Student: I want to learn what this target surface asks of a binder. The target is a TlpA family protein disulfide reductase from Sphaerotilaceae, possibly one domain of it, and the binder is a nanobody. What does the nanobody cover? Here is the target sequence: MDGGRWSLAPARGRPVLLNFWASWCEPCRAEMPSLELLAERHAAAGLEVLAVNFRETDAAIRRFLGVMPVSLPILRDADGGAAKAFGVRMFPTTVAIGRDGRVAWSAVGEADWTGALTRPWIAALLAG
And here is the starting nanobody: EVQLVESGGGLVQAGGSLRLSCVASGITVSDSALAWYRQPPGNERDWVATIEKSLLAYADSVKGRFTVSRDNAKNTLYLQMNSLEPEDTATYYCWDHENDIWGQGTLVTVSS

Here is the predicted structure of the unmutated complex.
């Protein structure tokens, strides 16, 4: 985790999903397995899936991970600045950032990230 | 058989608001994955927003300005459009993902 400011490496040309979550958020936890599968399936295509924790301490996050392991890279939004910058007001929220570094779409609420409904959104993100 | 009927389009000045309706038959709106698309004049259809259960997804160009909702008693999907800009001019369609059914569309014209 980079602490307070996280910079996309815009020249990397990789699509990114930012998943905003908190340990107290049941729907966030419920969708996490499908996000992990999505990340595994598209790693070779360059998809980066990052779990951005909302305003929890490192200790609180580690306690939660001891109960529910998460394989995604975890970034900490300690002051809520990233959530504010992306207009995130509810959890879970997933923000898709294209290869050009621009936000392509956002989704609020629990989703099955390996299901048929989200597949076209992911395909479009990867193609760009 | 599934039918979707859009209404609520019209001429509105920039900065104004409209609410579009999509009345469904043959499906239950609360149980369905439904979307709004729009087709600007001379262009392809662009995805606008999707709703399924509690999942709400928006194209970045409309986030914060457009809101999808539904009225389960009327089996109707809504698109509330605020802060309209001339580039929002398009024919707006509702779409049922599972059955791949489109409505007839409703035209929205935003004047500068």
């Amino acid at each position: 985790m980079d602490g307070g400011r996280w910079s996309l490496a815009p020249a990397r040309g990789r699509p990114v999903l930012l998943n905003f979550w908190a340990s107290w958020c049941e729907p966030c936890r419920a969708e996490m397995p499908s996000l992990e599968l999505l990340a595994e399936r598209h790693a070779a295509a360059g998809l980066e899936v990052l779990a951005v924790n909302f305003r929890e301490t490192d200790a609180a996050i580690r306690r939660f991970l001891g109960v529910m392991p998460v394989s995604l890279p975890i970034l900490r939004d300690a002051d809520g600045g990233a959530a504010k910058a992306f207009g995130v007001r509810m959890f879970p929220t997933t923000v898709a950032i294209g290869r050009d570094g621009r936000v392509a779409w956002s989704a609020v609420g629990e989703a099955d990230w390996t299901g048929a409904l989200t597949r076209p959104w992911i395909a479009a993100l990867l193609a760009g | 058989e599934v039918q979707l009927v859009e209404s609520g389009g019209g001429l509105v000045q920039a900065g104004g608001s409209l609410r579009l309706s999509c009345v469904a038959s043959g499906i239950t709106v609360s149980d369905s994955a439904l979307a709004w698309y729009r087709q600007p004049p001379g262009n392809e259809r662009d995805w606008v927003a999707t709703i399924e259960k509690s999942l709400l997804a928006y194209a970045d160009s409309v986030k914060g300005r457009f809101t999808v909702s539904r009225d389960n008693a009327k089996n109707t999907l809504y698109l509330q459009m605020n802060s309209l800009e001339p580039e929002d001019t398009a024919t707006y369609y509702c779409w049922d993902h599972e059955n791949d059914i489109w409505g007839q569309g409703t035209l929205v014209t935003v004047s500068s």

Tutor: It covers a strand and a helix lying side by side, plus the loop between them. Both chains are numbered sequentially as shown, so the nanobody numbers are not those of a standard antibody scheme. The target strand runs from A104 to V108, the loop includes G109, E110 and A111, and the helix offers A116, L117 and W121. Much of this is greasy: W105, L117 and W121 are the large features, with small alanines around them.

On the nanobody, CDR2 does most of the work. The backbones of L56 and Y58 hydrogen-bond to the backbones of target V108 and S106, while T50, E52, L55 and A57 rest against the hydrophobic residues. A33 from CDR1 and H97 from CDR3 reach L117, and framework W47 meets W105 and W121. At the edge, framework D60 pairs with A104, and the side chain of K63 bonds to the backbone of F86 and to S106. All of this, structures and outcomes alike, is computed from how a model scores the interface; none of it is measured.

Student: Start with D100N in CDR3. What does D100 touch, and what does the substitution do?

Tutor: D100 has no steady contact with the target. The mutant is less likely to bind, by the model, so the parent sequence stays as it is. The model no longer settles on a reliable placement for the nanobody, so there are no new contacts to read. Asparagine is close to aspartate in size but lacks its negative charge. With no contact at this position, the structure doesn't explain the drop.

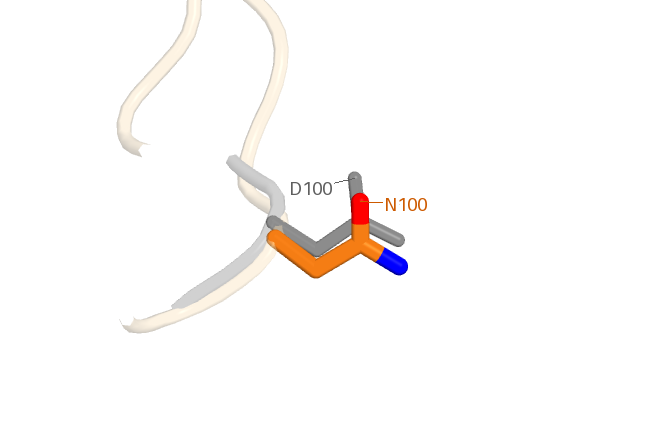
D100N in close-up, with the old side chain in gray and the new one in orange; no target residue, which would be blue, is close enough to be drawn. Throughout, dashed lines are the polar contacts of just the one model drawn; the text follows the consensus of the predictions, so the two can differ.

Student: Next is T50S, in CDR2. T50 sits against L117 and W121, and serine keeps the hydroxyl.

Tutor: It does, but the predicted effect is strongly negative, and T50 stays. The model finds no dependable arrangement for the mutant. Serine lacks threonine's methyl group, so a likely reason is the loss of a small greasy contact facing L117 and W121.

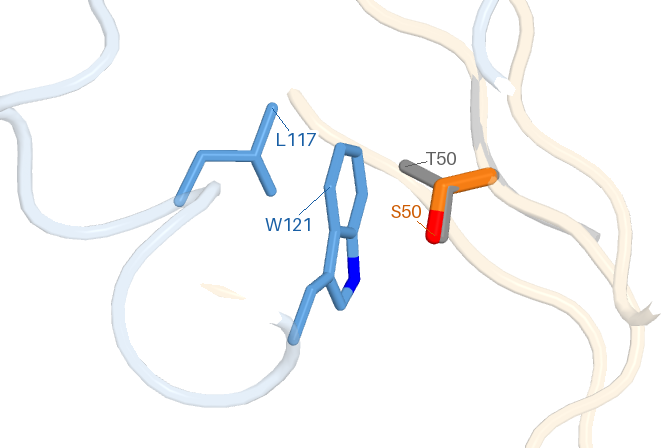
T50S in close-up, with target residues L117 and W121.

Student: What about S54A, also in CDR2?

Tutor: S54 lies at the rim, only grazing target V108, G109 and E110. Replacing it is predicted to be harmless: the mutant scores about level with the parent sequence, which is kept. A54 still skims V108 and G109. Serine's hydroxyl was probably doing little for binding here.

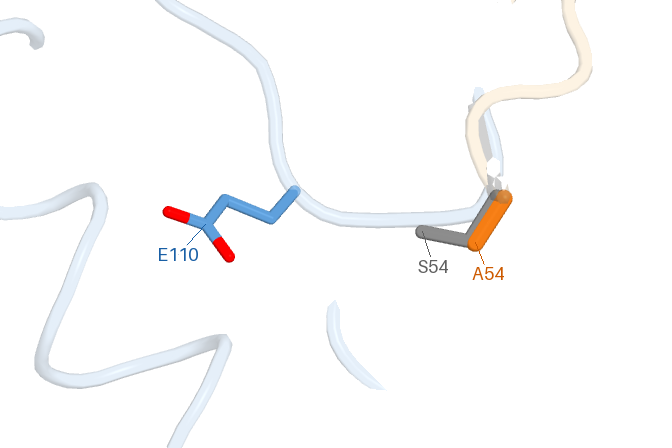
S54A in close-up, with target residue E110.

Student: H97Y puts a larger aromatic ring in CDR3. H97 rests on A116 and L117, so does the ring find more to hold?

Tutor: Not by this prediction. The mutant is far inferior by the score, and H97 remains. No trustworthy pose emerges, so any contacts of Y97 are unknown. Tyrosine is bulkier than histidine, and the space beside the helix may not admit the extra size.

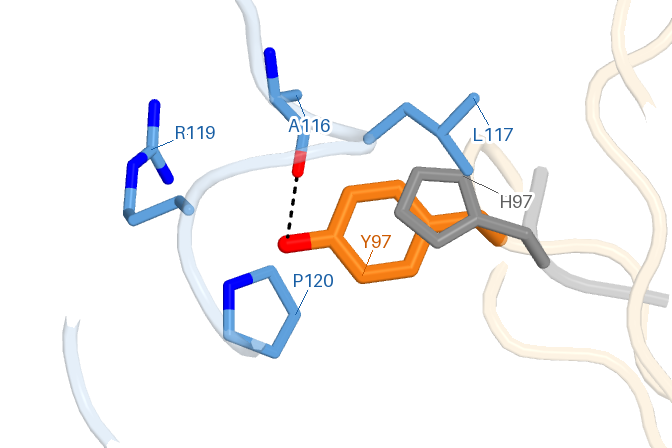
H97Y in close-up, with target residues A116, L117, R119 and P120.

Student: Now A57P. A57 is a small CDR2 residue, touching A107 and W121.

Tutor: This substitution is predicted to be very harmful, and the parent sequence is unchanged. Again the model can't place the mutant with confidence. Proline is larger and stiffer than alanine, and either property could disturb a closely packed stretch; this result alone can't separate them.

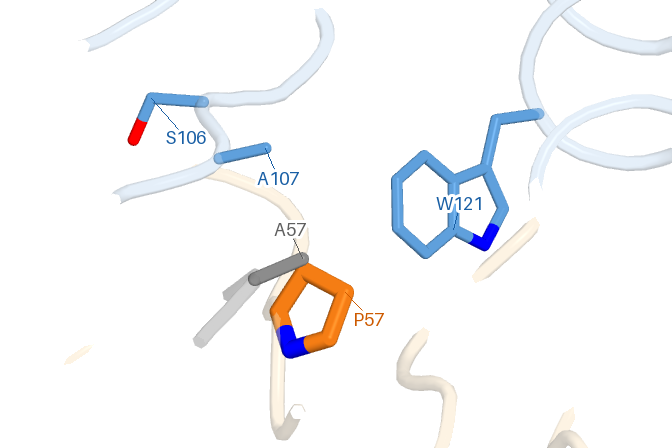
A57P in close-up, with target residues S106, A107 and W121.

Student: Then A57V should help separate them, since valine is larger than alanine but has no proline ring. The old contacts are the same, A107 and W121.

Tutor: A57V is also much less likely to bind, by the model, and A57 is kept. Its placement is just as uncertain. Since valine and proline both add bulk, the simplest inference is that there is little spare room between this position and the target.

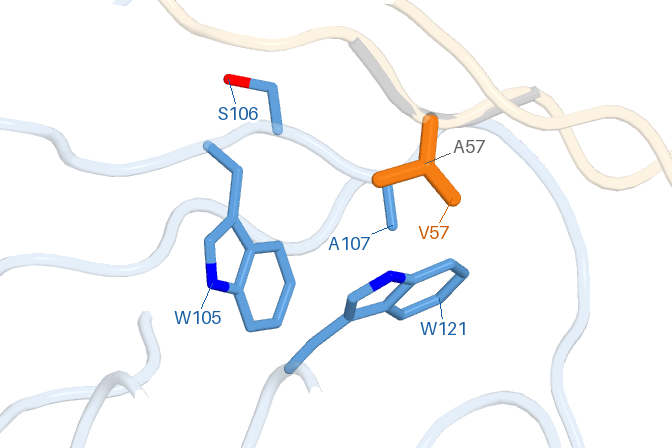
A57V in close-up, with target residues W105, S106, A107 and W121.

Student: E52Y changes more chemistry at once: a charged CDR2 side chain becomes an aromatic one. E52 leans on L117, doesn't it?

Tutor: Yes, a charged residue against a greasy one. The substitution is predicted to boost binding, and E52Y joins the parent sequence. Y52 touches the same residue, L117, so the gain is not in the number of partners. More likely it is in their kind: an aromatic ring suits leucine better than a negative charge does.

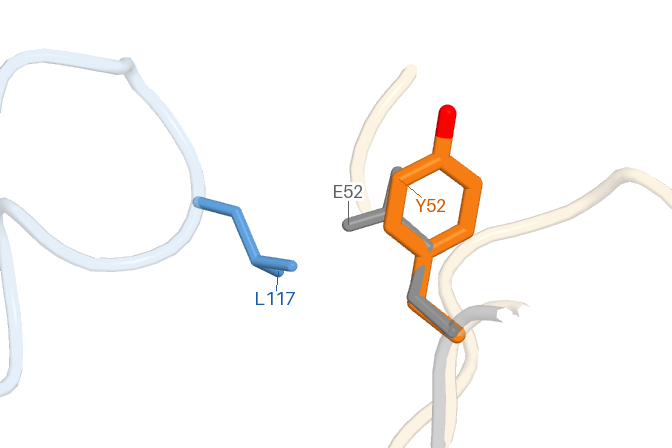
E52Y in close-up, with target residue L117.

Student: With Y52 in place, consider H97K. H97 is still against A116 and L117.

Tutor: The mutant is inferior by the score, though the drop is not among the large ones, and H97 stays. K97 still reaches both A116 and L117, so contact alone doesn't secure the result. Lysine brings a positive charge to a hydrophobic patch, which probably makes it a poorer partner there than histidine.

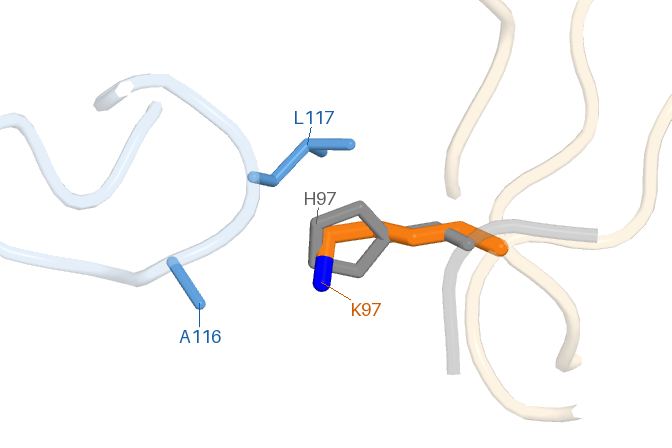
H97K in close-up, with target residues A116 and L117.

Student: Could D100N be worth a second look, now that the parent sequence carries Y52? D100 still has no steady contact.

Tutor: This time the predicted effect is positive, and D100N is carried forward alongside E52Y. N100 doesn't steadily touch the target either. The same substitution looked unfavorable in the starting sequence, so its value seems to depend on the background, or the prediction is unsteady here. The contacts can't tell us which.

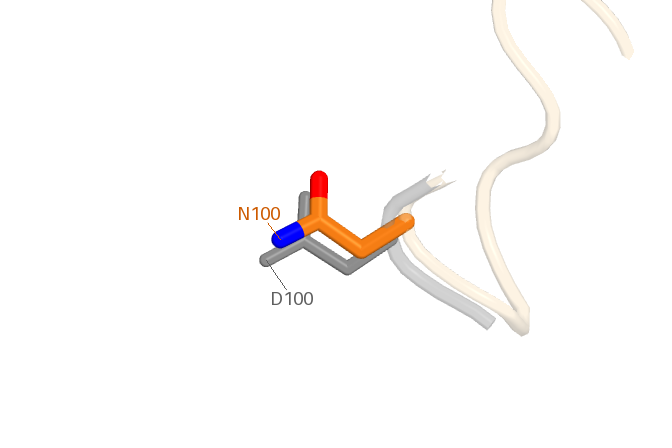
D100N in close-up, in the parent sequence carrying Y52; no target residue is close enough to be drawn.

Student: Back to the rim, then: S54Y. S54 only skims V108, G109 and E110, so could a big ring reach further?

Tutor: The model says no. S54Y is predicted to diminish binding severely, and S54 stays. The ring gains no firm contact: Y54 merely brushes V108 and G109. A large, rigid group that finds nothing to rest on may cost more than it brings.

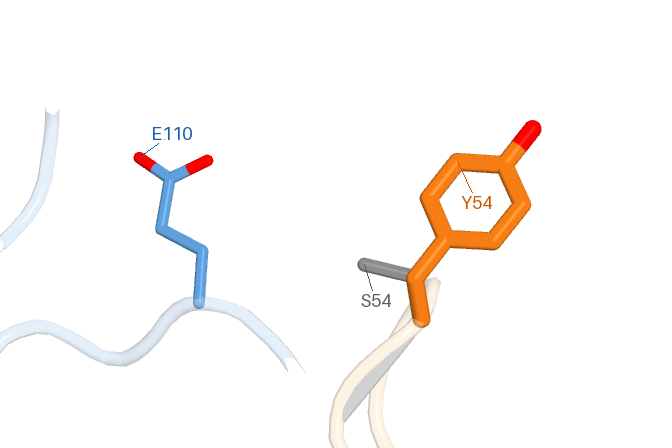
S54Y in close-up, with target residue E110.

Student: S54V is a smaller step at the same spot, with the same light touches to V108, G109 and E110 beforehand.

Tutor: Smaller, yet also far less likely to bind, by the model, so the parent sequence holds. This mutant has no reliable pose. Valine is not large, so size can't be the whole story. It does branch right beside the backbone, which restricts the chain, and that stiffness may be what this position tolerates poorly.

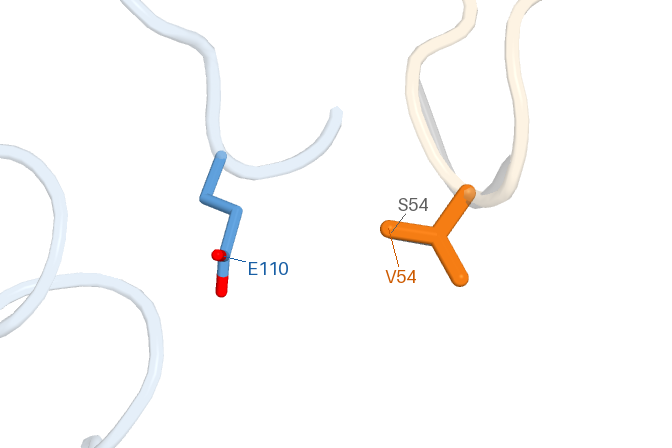
S54V in close-up, with target residue E110.

Student: Y58R swaps an aromatic residue for a long, positively charged one. What was Y58 doing?

Tutor: Its backbone hydrogen-bonds to the backbone of target S106. The mutant is superior by the score, and Y58R joins E52Y and D100N in the parent sequence. R58 keeps that backbone bond, while nearby K63 no longer packs against S106. The listed contacts therefore show a small loss and no gain, and don't explain the improvement. What they do show is that the backbone pairing survives the change of side chain.

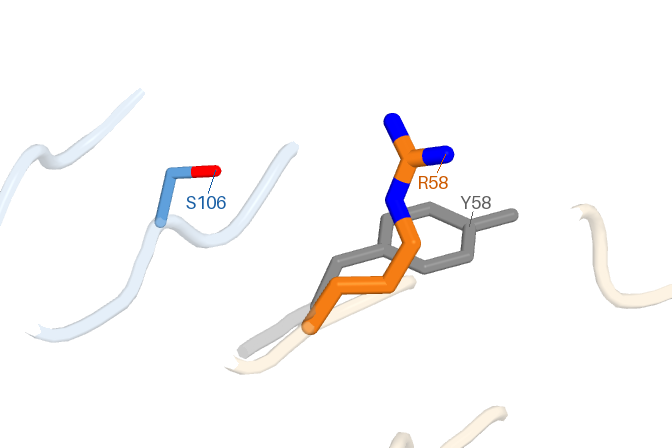
Y58R in close-up, with target residue S106.

Student: In this new background, what does S54N do? S54 now grazes just V108 and G109.

Tutor: Nothing of note: the mutant ranks about even with the parent sequence, which is retained. N54 makes the same faint contacts. A modest polar side chain at the rim seems neither to earn nor to cost much.

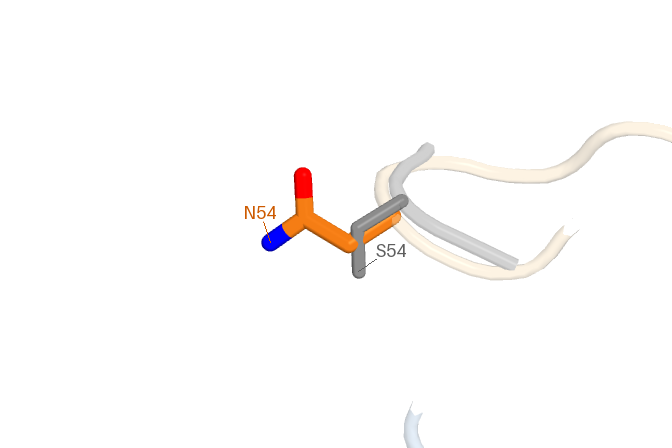
S54N in close-up; no target residue is close enough to be drawn.

Student: And S54M, which is longer and greasy? The starting contacts are again slight, to V108 and G109.

Tutor: That is predicted to be harmless too, with no real change, so S54 stays. M54 also just skims V108 and G109. Methionine is long but flexible and unbranched, so it can probably turn aside where tyrosine's ring or valine's branch can't.

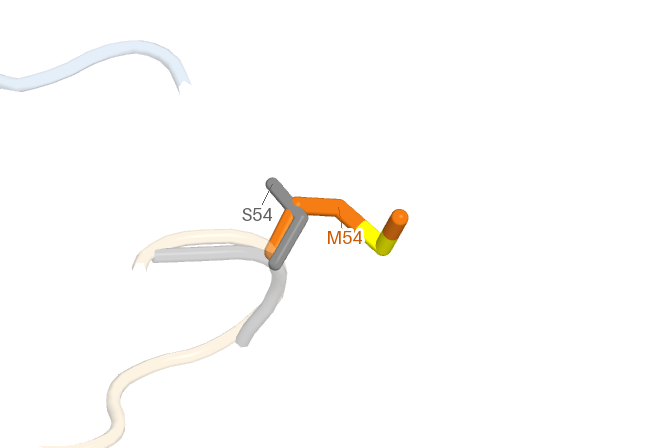
S54M in close-up; no target residue is close enough to be drawn.

Student: L56F enlarges a CDR2 residue whose backbone bonds to V108. Does the ring disturb that?

Tutor: Apparently not. The predicted effect is close to nil, and L56 is kept. F56 holds the backbone bond to V108, and R58 gains a hydrogen bond to S106, though without a better score. The position's main listed role belongs to its backbone, which may be why the side chain can change so freely.

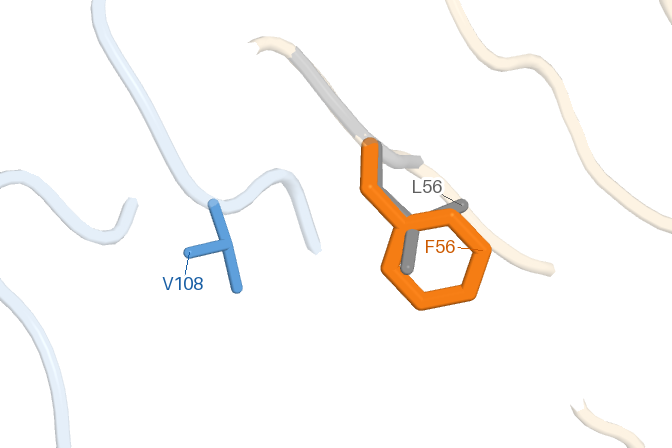
L56F in close-up, with target residue V108.

Student: L55F is next door. L55 packs against G109, A111 and W121, so an aromatic ring might cover more.

Tutor: It does cover more, and yet the mutant is much less likely to bind, by the model. L55 stays. F55 keeps the old partners and adds A107 and L117, but A33 in CDR1 loses its contact with L117. The larger ring may be crowding its neighbors, so that new contacts come at the expense of the overall fit.

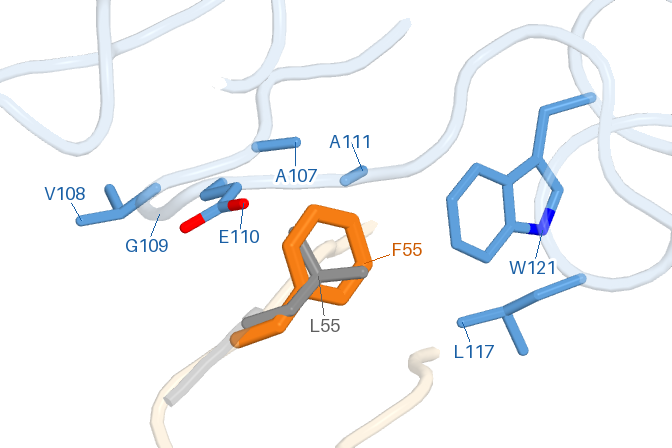
L55F in close-up, with target residues A107, V108, G109, E110, A111, L117 and W121.

Student: A59F, then. A59 lies between R58 and D60 and has only faint contact with A104 and W105.

Tutor: The substitution is predicted to be very harmful, and A59 is kept. F59 makes the same faint contacts with A104 and W105, so the added bulk gains no firm hold. A large ring probably fits badly at this small position.

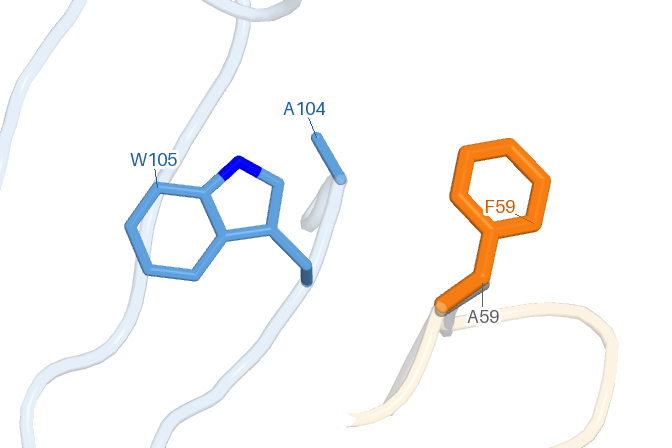
A59F in close-up, with target residues A104 and W105.

Student: Which sequence comes out best overall?

Tutor: The parent sequence carrying E52Y/D100N/Y58R, which is predicted to be far superior to the starting nanobody. The model is moderately confident in its interface, and whether it really binds is unknown. The full sequence is: EVQLVESGGGLVQAGGSLRLSCVASGITVSDSALAWYRQPPGNERDWVATIYKSLLARADSVKGRFTVSRDNAKNTLYLQMNSLEPEDTATYYCWDHENNIWGQGTLVTVSS

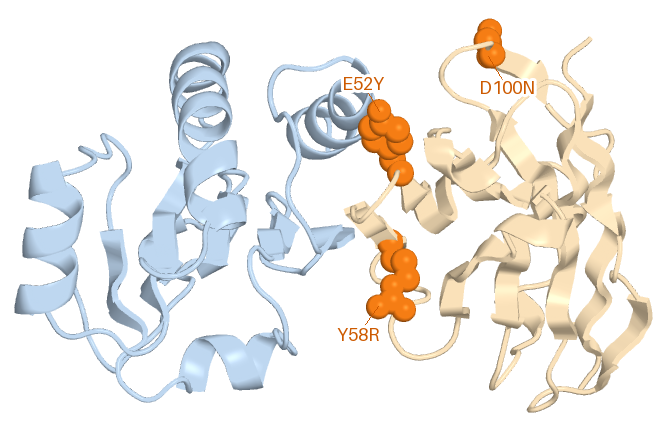
The whole complex, with the target in pale blue, the nanobody in pale orange, and the side chains at 52, 100 and 58 that differ from the start as orange spheres.

Student: So what does this target want from a binder?

Tutor: The predictions favor a CDR2 that lies along the target strand, its backbone at 56 and 58 bonded to V108 and S106. Both bonds survive new side chains: phenylalanine at 56 is neutral, and arginine at 58 is favorable for reasons the contacts leave open.

Facing L117 and W121, they favor side chains matched in size and greasiness. Tyrosine at 52 looks better than glutamate against L117. Threonine at 50 looks better than serine, and leucine at 55 better than phenylalanine, even though phenylalanine touches more. At 97, histidine beside A116 and L117 outscores both tyrosine and lysine, so neither extra aromatic bulk nor a positive charge is favored there.

Small residues matter as well. Alanine is favored at 57, where valine and proline both do badly, and at 59, where phenylalanine does. The rim at 54 accepts serine, alanine, asparagine or methionine, but not tyrosine or valine, so shape and flexibility seem to count for more there than polarity.

Asparagine at 100 remains doubtful, since it looks unfavorable in the starting sequence and favorable beside Y52. W47, D60 and K63 also sit in the interface, but no substitution tests them, so keeping them is simply the cautious choice. Above all, avoid judging a substitution by contact alone: F55 gains neighbors and still scores far worse.